User: The target is an RNA-binding protein, or possibly one domain of it, from an unclassified member of Candidatus Omnitrophota: MKKKATPISEVLKSVFTELENRKLSSQEEIEGLWKSLVGEAGFKHSRPKSLKKNVLTVSVDSSTWMQELAMRKRQLLKGLKRDLGKDRISEIQFRIGEF

The starting binder is a nanobody: QVQLVESGGGLVQAGGSLRLSCGASGTIVSTYFMGWYRQASGKQRELVASIARSGIIGYADSVKGRFTISRDNAKNTVYLQMNSLKPEDTAVYYCKAHNWGSPGDIYYWGQGTQVTVSS

Structure prediction before any mutation:
Amino acid sequence: MKKKATPISEVLKSVFTELENRKLSSQEEIEGLWKSLVGEAGFKHSRPKSLKKNVLTVSVDSSTWMQELAMRKRQLLKGLKRDLGKDRISEIQFRIGEF
Amino acid sequence: QVQLVESGGGLVQAGGSLRLSCGASGTIVSTYFMGWYRQASGKQRELVASIARSGIIGYADSVKGRFTISRDNAKNTVYLQMNSLKPEDTAVYYCKAHNWGSPGDIYYWGQGTQVTVSS
Repeated sequence: MKKKATPISEVLKSVFTELENRKLSSQEEIEGLWKSLVGEAGFKHSRPKSLKKNVLTVSVDSSTWMQELAMRKRQLLKGLKRDLGKDRISEIQFRIGEF
Repeated sequence: QVQLVESGGGLVQAGGSLRLSCGASGTIVSTYFMGWYRQASGKQRELVASIARSGIIGYADSVKGRFTISRDNAKNTVYLQMNSLKPEDTAVYYCKAHNWGSPGDIYYWGQGTQVTVSS
């Protein structure tokens, strides 16, 4: 390609890629925060799945780990509020499920 | 409006180091979730390193121990120190600022800077 113009196909690809990455990047940010709060072991057994209406839904792979994380719910929620804002998150719901 | 400008990319030999900088307009580096992302040809953009407004730092497993994110709030700048670079680190690196505290998930991307690691 000559230097004088960017082809329209390259511009459209860049815009399309940006739209796709918008969803994935927000999910990765929440996952990263979650991992930091629960540690490596907790992250092997739990995954945040959605943040809707200020509720973070977290899948957990066993009832044992659900009990472990539920005991820390207040601490985990405080950490999430610190970085996401208290107007953005008010509750964590744990559910048994694959991830 | 917030603008992010990345710099520091380039061509480097495997095993070498680069330091990326992301300069931001205004005082957003201390109040936004700041992240470095990369996108290799044909792949999805991935989060590489992040620093939350509380100071919590996260790294992708593929770069942990080799990359260091930091911020300088006085200069409104976020850095990515990349050591022990591998050909697999070749990608366009993007800075992102995400205001989680604002309704509507307001965020900004920089233009990206190319990092190429030759063997």

How does it sit?

Expert: The structures and outcomes here are all model predictions, with no experimental testing behind them. Numbering runs sequentially along each chain.

The nanobody lies against a charged, mostly helical surface. Target Glu29 is a hub, meeting binder Phe33 in CDR1, Tyr37 in the framework, and Lys96, His98 and Trp100 in CDR3. CDR3 also reaches target Arg22 and Arg88, while CDR2 faces target Arg82 and Asp83. Further framework residues contact target Ser25, Glu28, Lys35 and Glu40. This design is the first reference, and any design that improves on the reference replaces it.

User: Binder Phe33 rests against target Glu29 and Leu33. What does F33I do?

Expert: It is predicted to bind much more weakly, and the model finds no reliable pose. A branched isoleucine probably cannot reproduce the ring's flat contact surface.

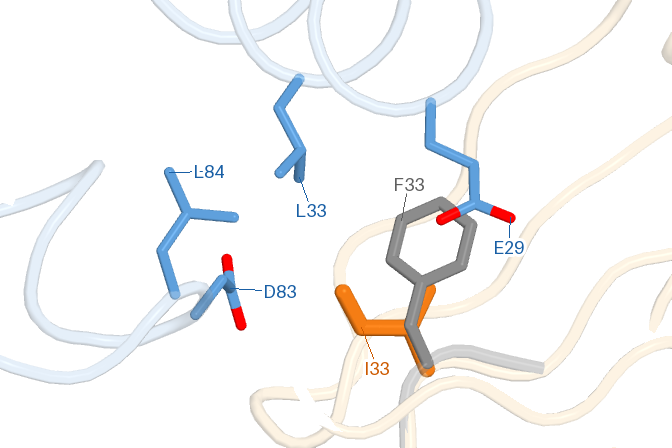
F33I overlaid on the earlier pose near Glu29, Leu33, Asp83 and Leu84, with the old side chain gray, the new one orange and target residues blue. Dashes in these pictures mark polar contacts in a single prediction; the text counts only contacts that most of the models share.

User: In CDR2, Ser54 touches target Arg82 and hydrogen-bonds to Asp83 through both side chain and backbone. How about S54H?

Expert: The mutation is predicted to be severely damaging, leaving the placement uncertain. Histidine can form hydrogen bonds, but its ring may be unable to match serine's close approach.

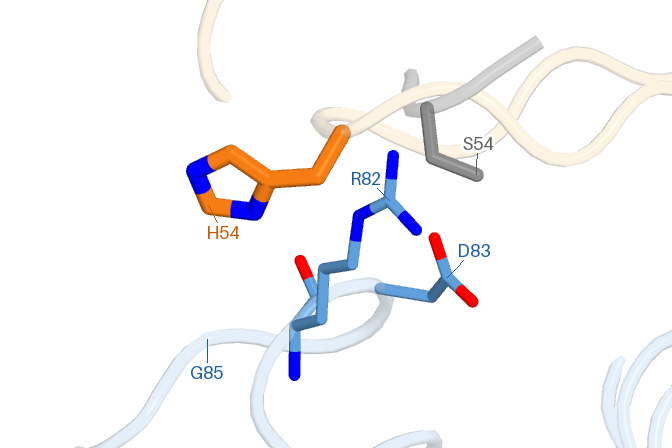
S54H with target Arg82, Asp83 and Gly85.

User: Asp105 in CDR3 forms a salt bridge with target Arg88. What about D105Y?

Expert: That design is far less likely to bind, by the model, and has no dependable pose. Replacing the arginine's negative partner with a bulky neutral ring is the likely cost.

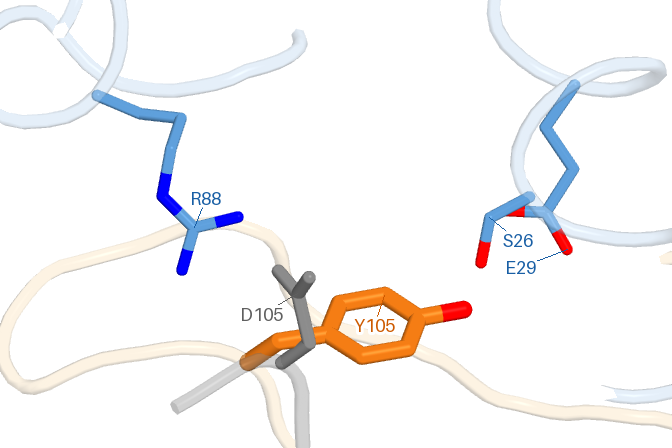
D105Y overlaid on the earlier pose near target Ser26, Glu29 and Arg88.

User: Ser102, in the same loop, only grazes target Arg88. And S102Y?

Expert: It is computed to be highly unfavorable, with no settled arrangement of the complex. So slight an original contact doesn't explain this, though tyrosine might disturb the loop's shape.

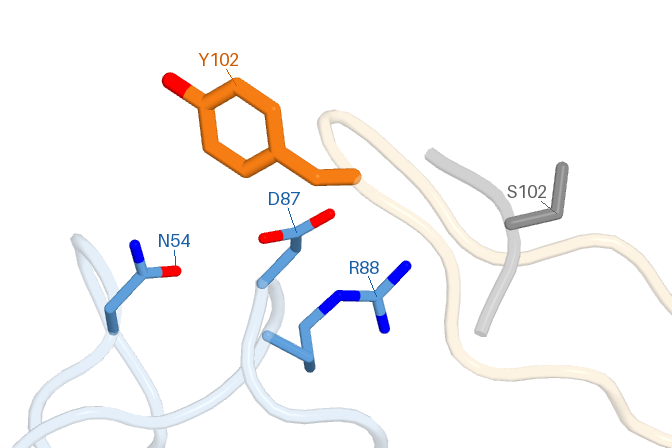
S102Y overlaid on the earlier pose near target Asn54, Asp87 and Arg88.

User: Ile56 in CDR2 lightly brushes target Ser36, Leu37, Arg82 and Asp83. What happens with I56D?

Expert: This is predicted to weaken binding sharply, and the model cannot place the nanobody with confidence. A new negative charge beside target Asp83 could be repulsive.

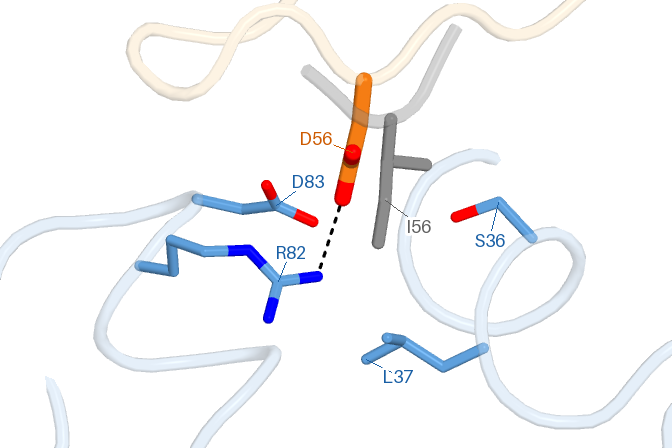
I56D with target Ser36, Leu37, Arg82 and Asp83.

User: Back at binder Ser54, with its hydrogen bonds to target Asp83, what does S54G give?

Expert: The design is predicted to bind more weakly, and its pose is uncertain. Glycine lacks the hydroxyl and loosens the backbone, so being small seems insufficient here.

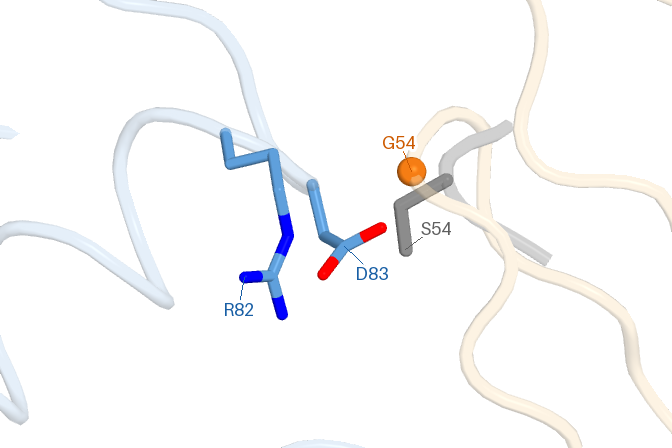
S54G with target Arg82 and Asp83.

User: How does I56W fare, at that light contact around target Ser36 and Asp83?

Expert: It is computed to be unfavorable. No trustworthy pose emerges, but the large indole may fit poorly between the target's helices.

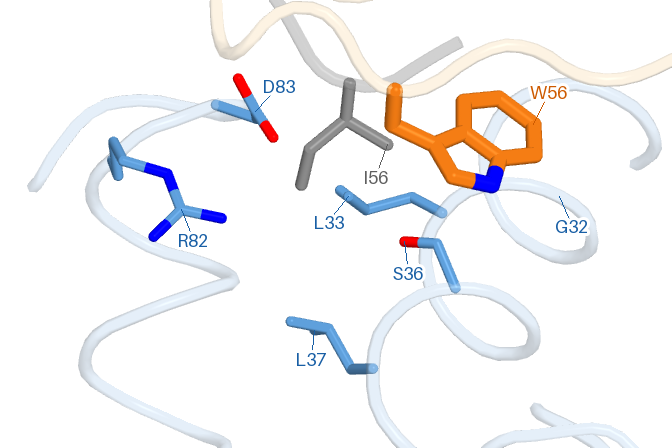
I56W with target Gly32, Leu33, Ser36, Leu37, Arg82 and Asp83.

User: Ala52 in CDR2 sits against target Asp83. What is the prediction for A52V?

Expert: The nanobody becomes much less likely to bind, by the model, and has no clear placement. Valine branches right beside the backbone, a shape that may be awkward here.

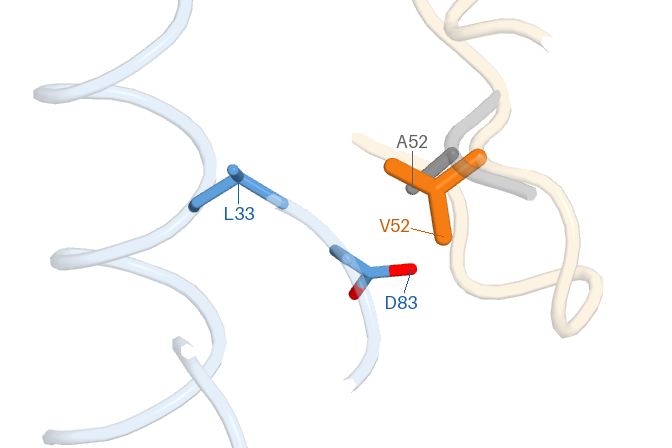
A52V overlaid on the earlier pose near target Leu33 and Asp83.

User: And I56T, in place of the isoleucine that skims target Asp83 and its neighbors?

Expert: This is predicted to strengthen binding, and it becomes the reference. Thr56 contacts target Leu33 and hydrogen-bonds to Asp83. Its methyl group and uncharged hydroxyl plausibly suit a spot where a hydrophobic residue adjoins an acidic one.

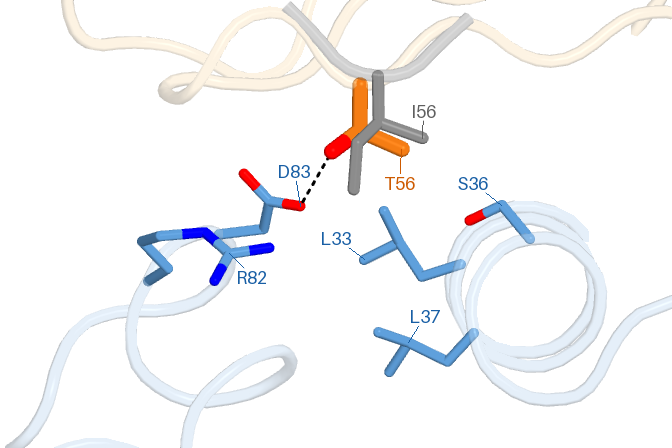
I56T with target Leu33, Ser36, Leu37, Arg82 and Asp83.

User: With Thr56 in place, what about S54P, at the serine bonded to target Asp83?

Expert: It is predicted to be very damaging, with no reliable pose. Proline has neither a hydroxyl nor a backbone NH to donate, which probably undoes serine's hold on the aspartate.

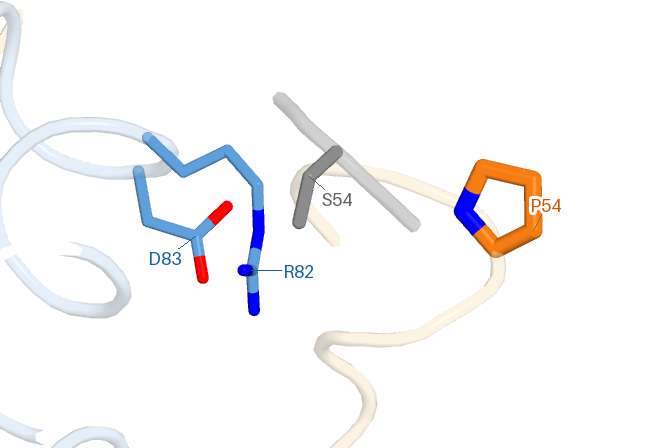
S54P overlaid on the earlier pose near target Arg82 and Asp83.

User: D105Q puts an amide where the binder has its salt bridge to target Arg88. What follows?

Expert: The design is predicted to bind more weakly than the reference. Gln105 makes only glancing contact with the arginine, suggesting that polarity cannot substitute for charge.

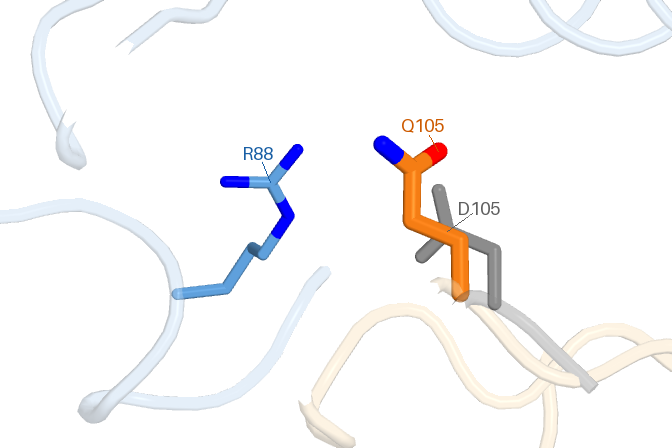
D105Q with target Arg88.

User: And D105G, which removes that Arg88-binding side chain?

Expert: It is computed to be unfavorable too. The Gly105 backbone hydrogen-bonds to target Arg22, but this apparently does not make up for the missing salt bridge.

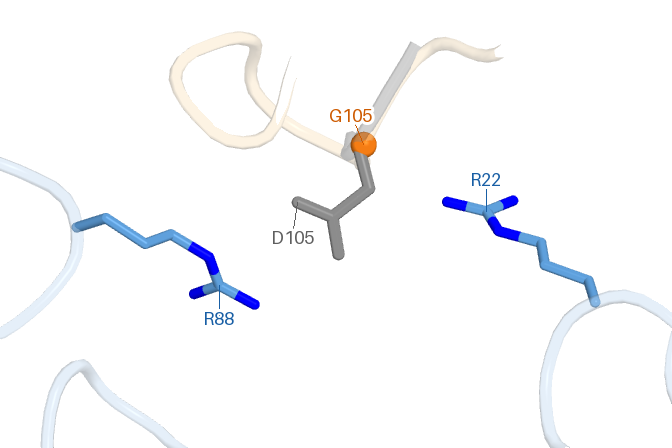
D105G with target Arg22 and Arg88.

User: Binder Thr56 touches target Leu33 and hydrogen-bonds to Asp83. What does T56V do?

Expert: It is predicted to weaken binding greatly, and the pose becomes uncertain. Valine has almost the same shape, with a methyl replacing the hydroxyl, which points to the hydrogen bond as threonine's main asset.

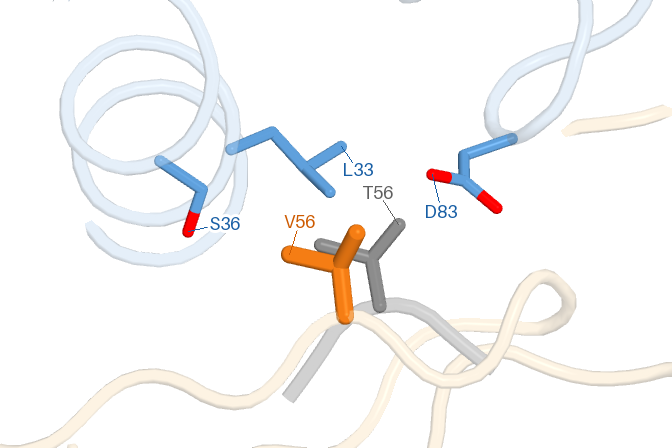
T56V with target Leu33, Ser36 and Asp83.

User: Tyr107 in CDR3 lies against target Arg22 and hydrogen-bonds to it. How does Y107M compare?

Expert: It is predicted to bind more tightly, so the reference now carries I56T/Y107M. Met107 keeps contact with Arg22 without the hydrogen bond. Binder Asp105 gains a backbone hydrogen bond to Arg22 and packs against target Arg88. The flexible methionine may let the loop settle between these arginines.

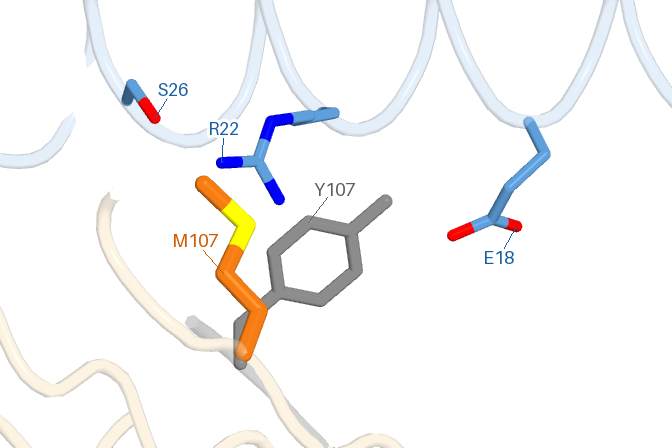
Y107M with target Glu18, Arg22 and Ser26.

User: What about F33W, at the binder ring next to target Glu29 and Leu33?

Expert: The model makes this design far less likely to bind and offers no convincing pose. With isoleucine also disfavored, the site seems to need phenylalanine's particular size and shape.

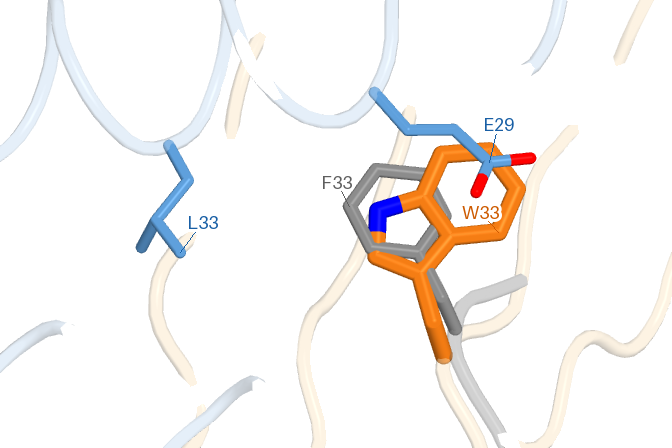
F33W with target Glu29 and Leu33.

User: Binder Asp105 now engages both target Arg22 and Arg88. What happens with D105W?

Expert: The mutation is computed to be strongly unfavorable, and placement is unreliable. As with tyrosine, added bulk probably compounds the loss of charge.

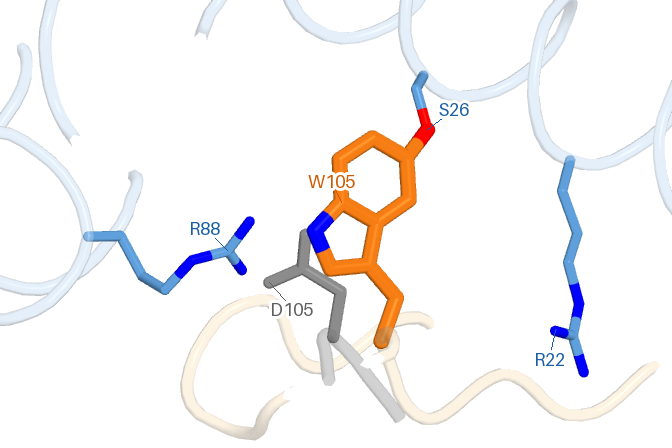
D105W with target Arg22, Ser26 and Arg88.

User: Gly101 in CDR3 shares a backbone-to-backbone hydrogen bond with target Leu84. And G101Y?

Expert: It is predicted to be tolerated, with about the same outcome, so the reference stays. Tyr101 trades that bond for one to the target Asp83 backbone and leans on Asp83 and Leu84. Binder Ser54 and Thr56 gain hydrogen bonds to target Arg82, and the binder Ile57 backbone gains one to target Ser36. However, binder Asp105 and Trp109 lose their packing against target Arg88 and Ser25, respectively. The gains and losses seem to cancel.

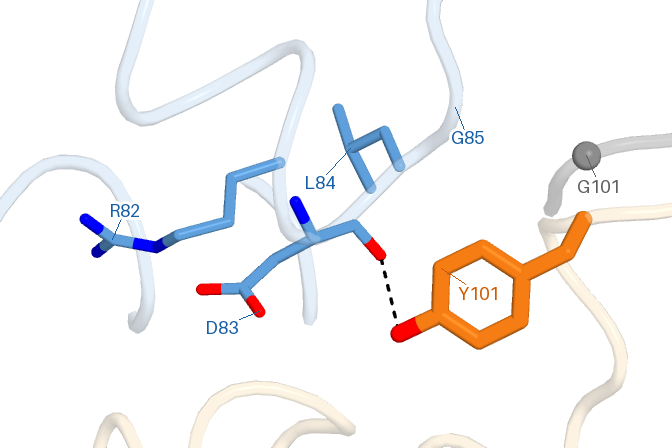
G101Y with target Arg82, Asp83, Leu84 and Gly85.

User: D105E lengthens the acidic residue that contacts target Arg22 and Arg88. What is the result?

Expert: Predicted binding is essentially unchanged, and the reference keeps aspartate. Glu105 preserves the salt bridge to Arg88 and the backbone bond to Arg22. Binder Arg53 recovers its starting hydrogen bond to the target Arg82 backbone, while binder Trp100 loses packing with Arg88 and Gly101 loses its bond to target Leu84. Charge appears to matter more than exact length.

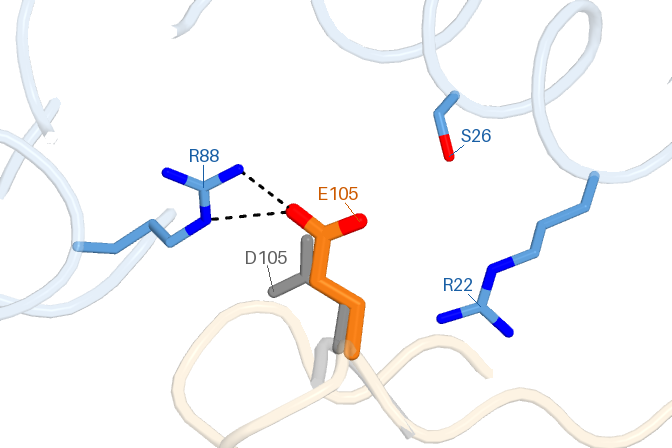
D105E with target Arg22, Ser26 and Arg88.

User: What does A52W do, at the binder alanine touching target Asp83?

Expert: It is predicted to bind much more tightly and becomes the reference. Trp52 spans target Glu29, Leu33, Asp83 and Leu84. Binder Arg53 hydrogen-bonds to the target Arg82 backbone, and the binder Trp100 backbone bonds to target Arg88.

There are costs: binder Asp61 comes near the like-charged target Glu40, and binder Phe33, Gly101 and Asp105 lose, respectively, the Leu33 contact, Leu84 bond and Arg88 packing. The indole likely outweighs these by covering a hydrophobic patch between two helices. Valine may have added bulk near the backbone without reaching that patch.

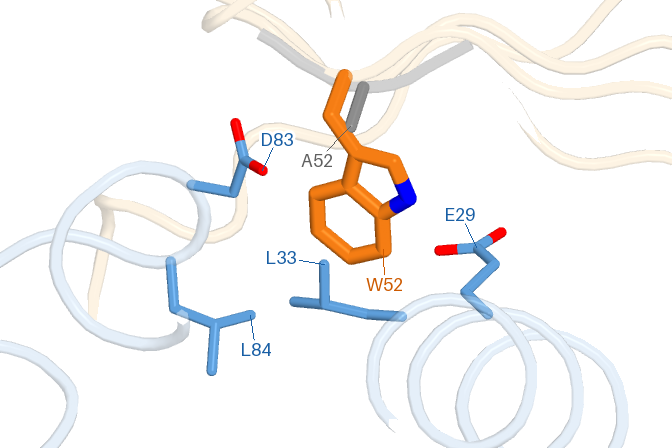
A52W with target Glu29, Leu33, Asp83 and Leu84.

User: Which design is best overall?

Expert: A52W/I56T/Y107M is predicted to bind far more tightly than the start, with a confidently modelled interface. Its sequence is: QVQLVESGGGLVQAGGSLRLSCGASGTIVSTYFMGWYRQASGKQRELVASIWRSGTIGYADSVKGRFTISRDNAKNTVYLQMNSLKPEDTAVYYCKAHNWGSPGDIMYWGQGTQVTVSS

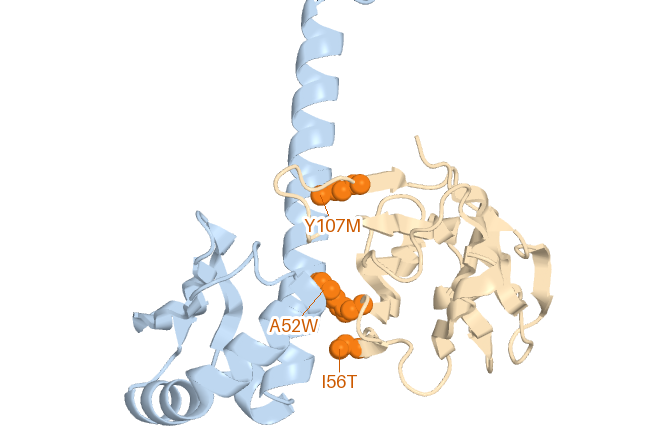
The whole final complex, with the target pale blue, the binder pale orange and the side chains that differ from the start as orange spheres.

User: What does this target want from a binder?

Expert: The predictions favor hydrophobic coverage surrounded by well-placed polar groups. In the binder's CDR2, that means tryptophan at 52 reaching target Leu33 and Leu84, with small hydroxyl side chains, Ser54 and Thr56, bonding to target Asp83. In CDR3, they favor an acidic residue at 105 for target Arg88, and methionine over tyrosine at 107 beside target Arg22.

Around target Glu29, they favor keeping binder Phe33. Binder Tyr37, Lys96, His98 and Trp100 also contact that glutamate in both the starting and final designs, though no mutation probes their individual importance.

The predictions argue against losing the hydroxyls at 54 and 56 or the charge at 105, and against aspartate at 56 or valine at 52. Aromatic bulk depends on location: it is computed to be favorable at 52, neutral at 101 and unfavorable at 54, 56, 102 and 105.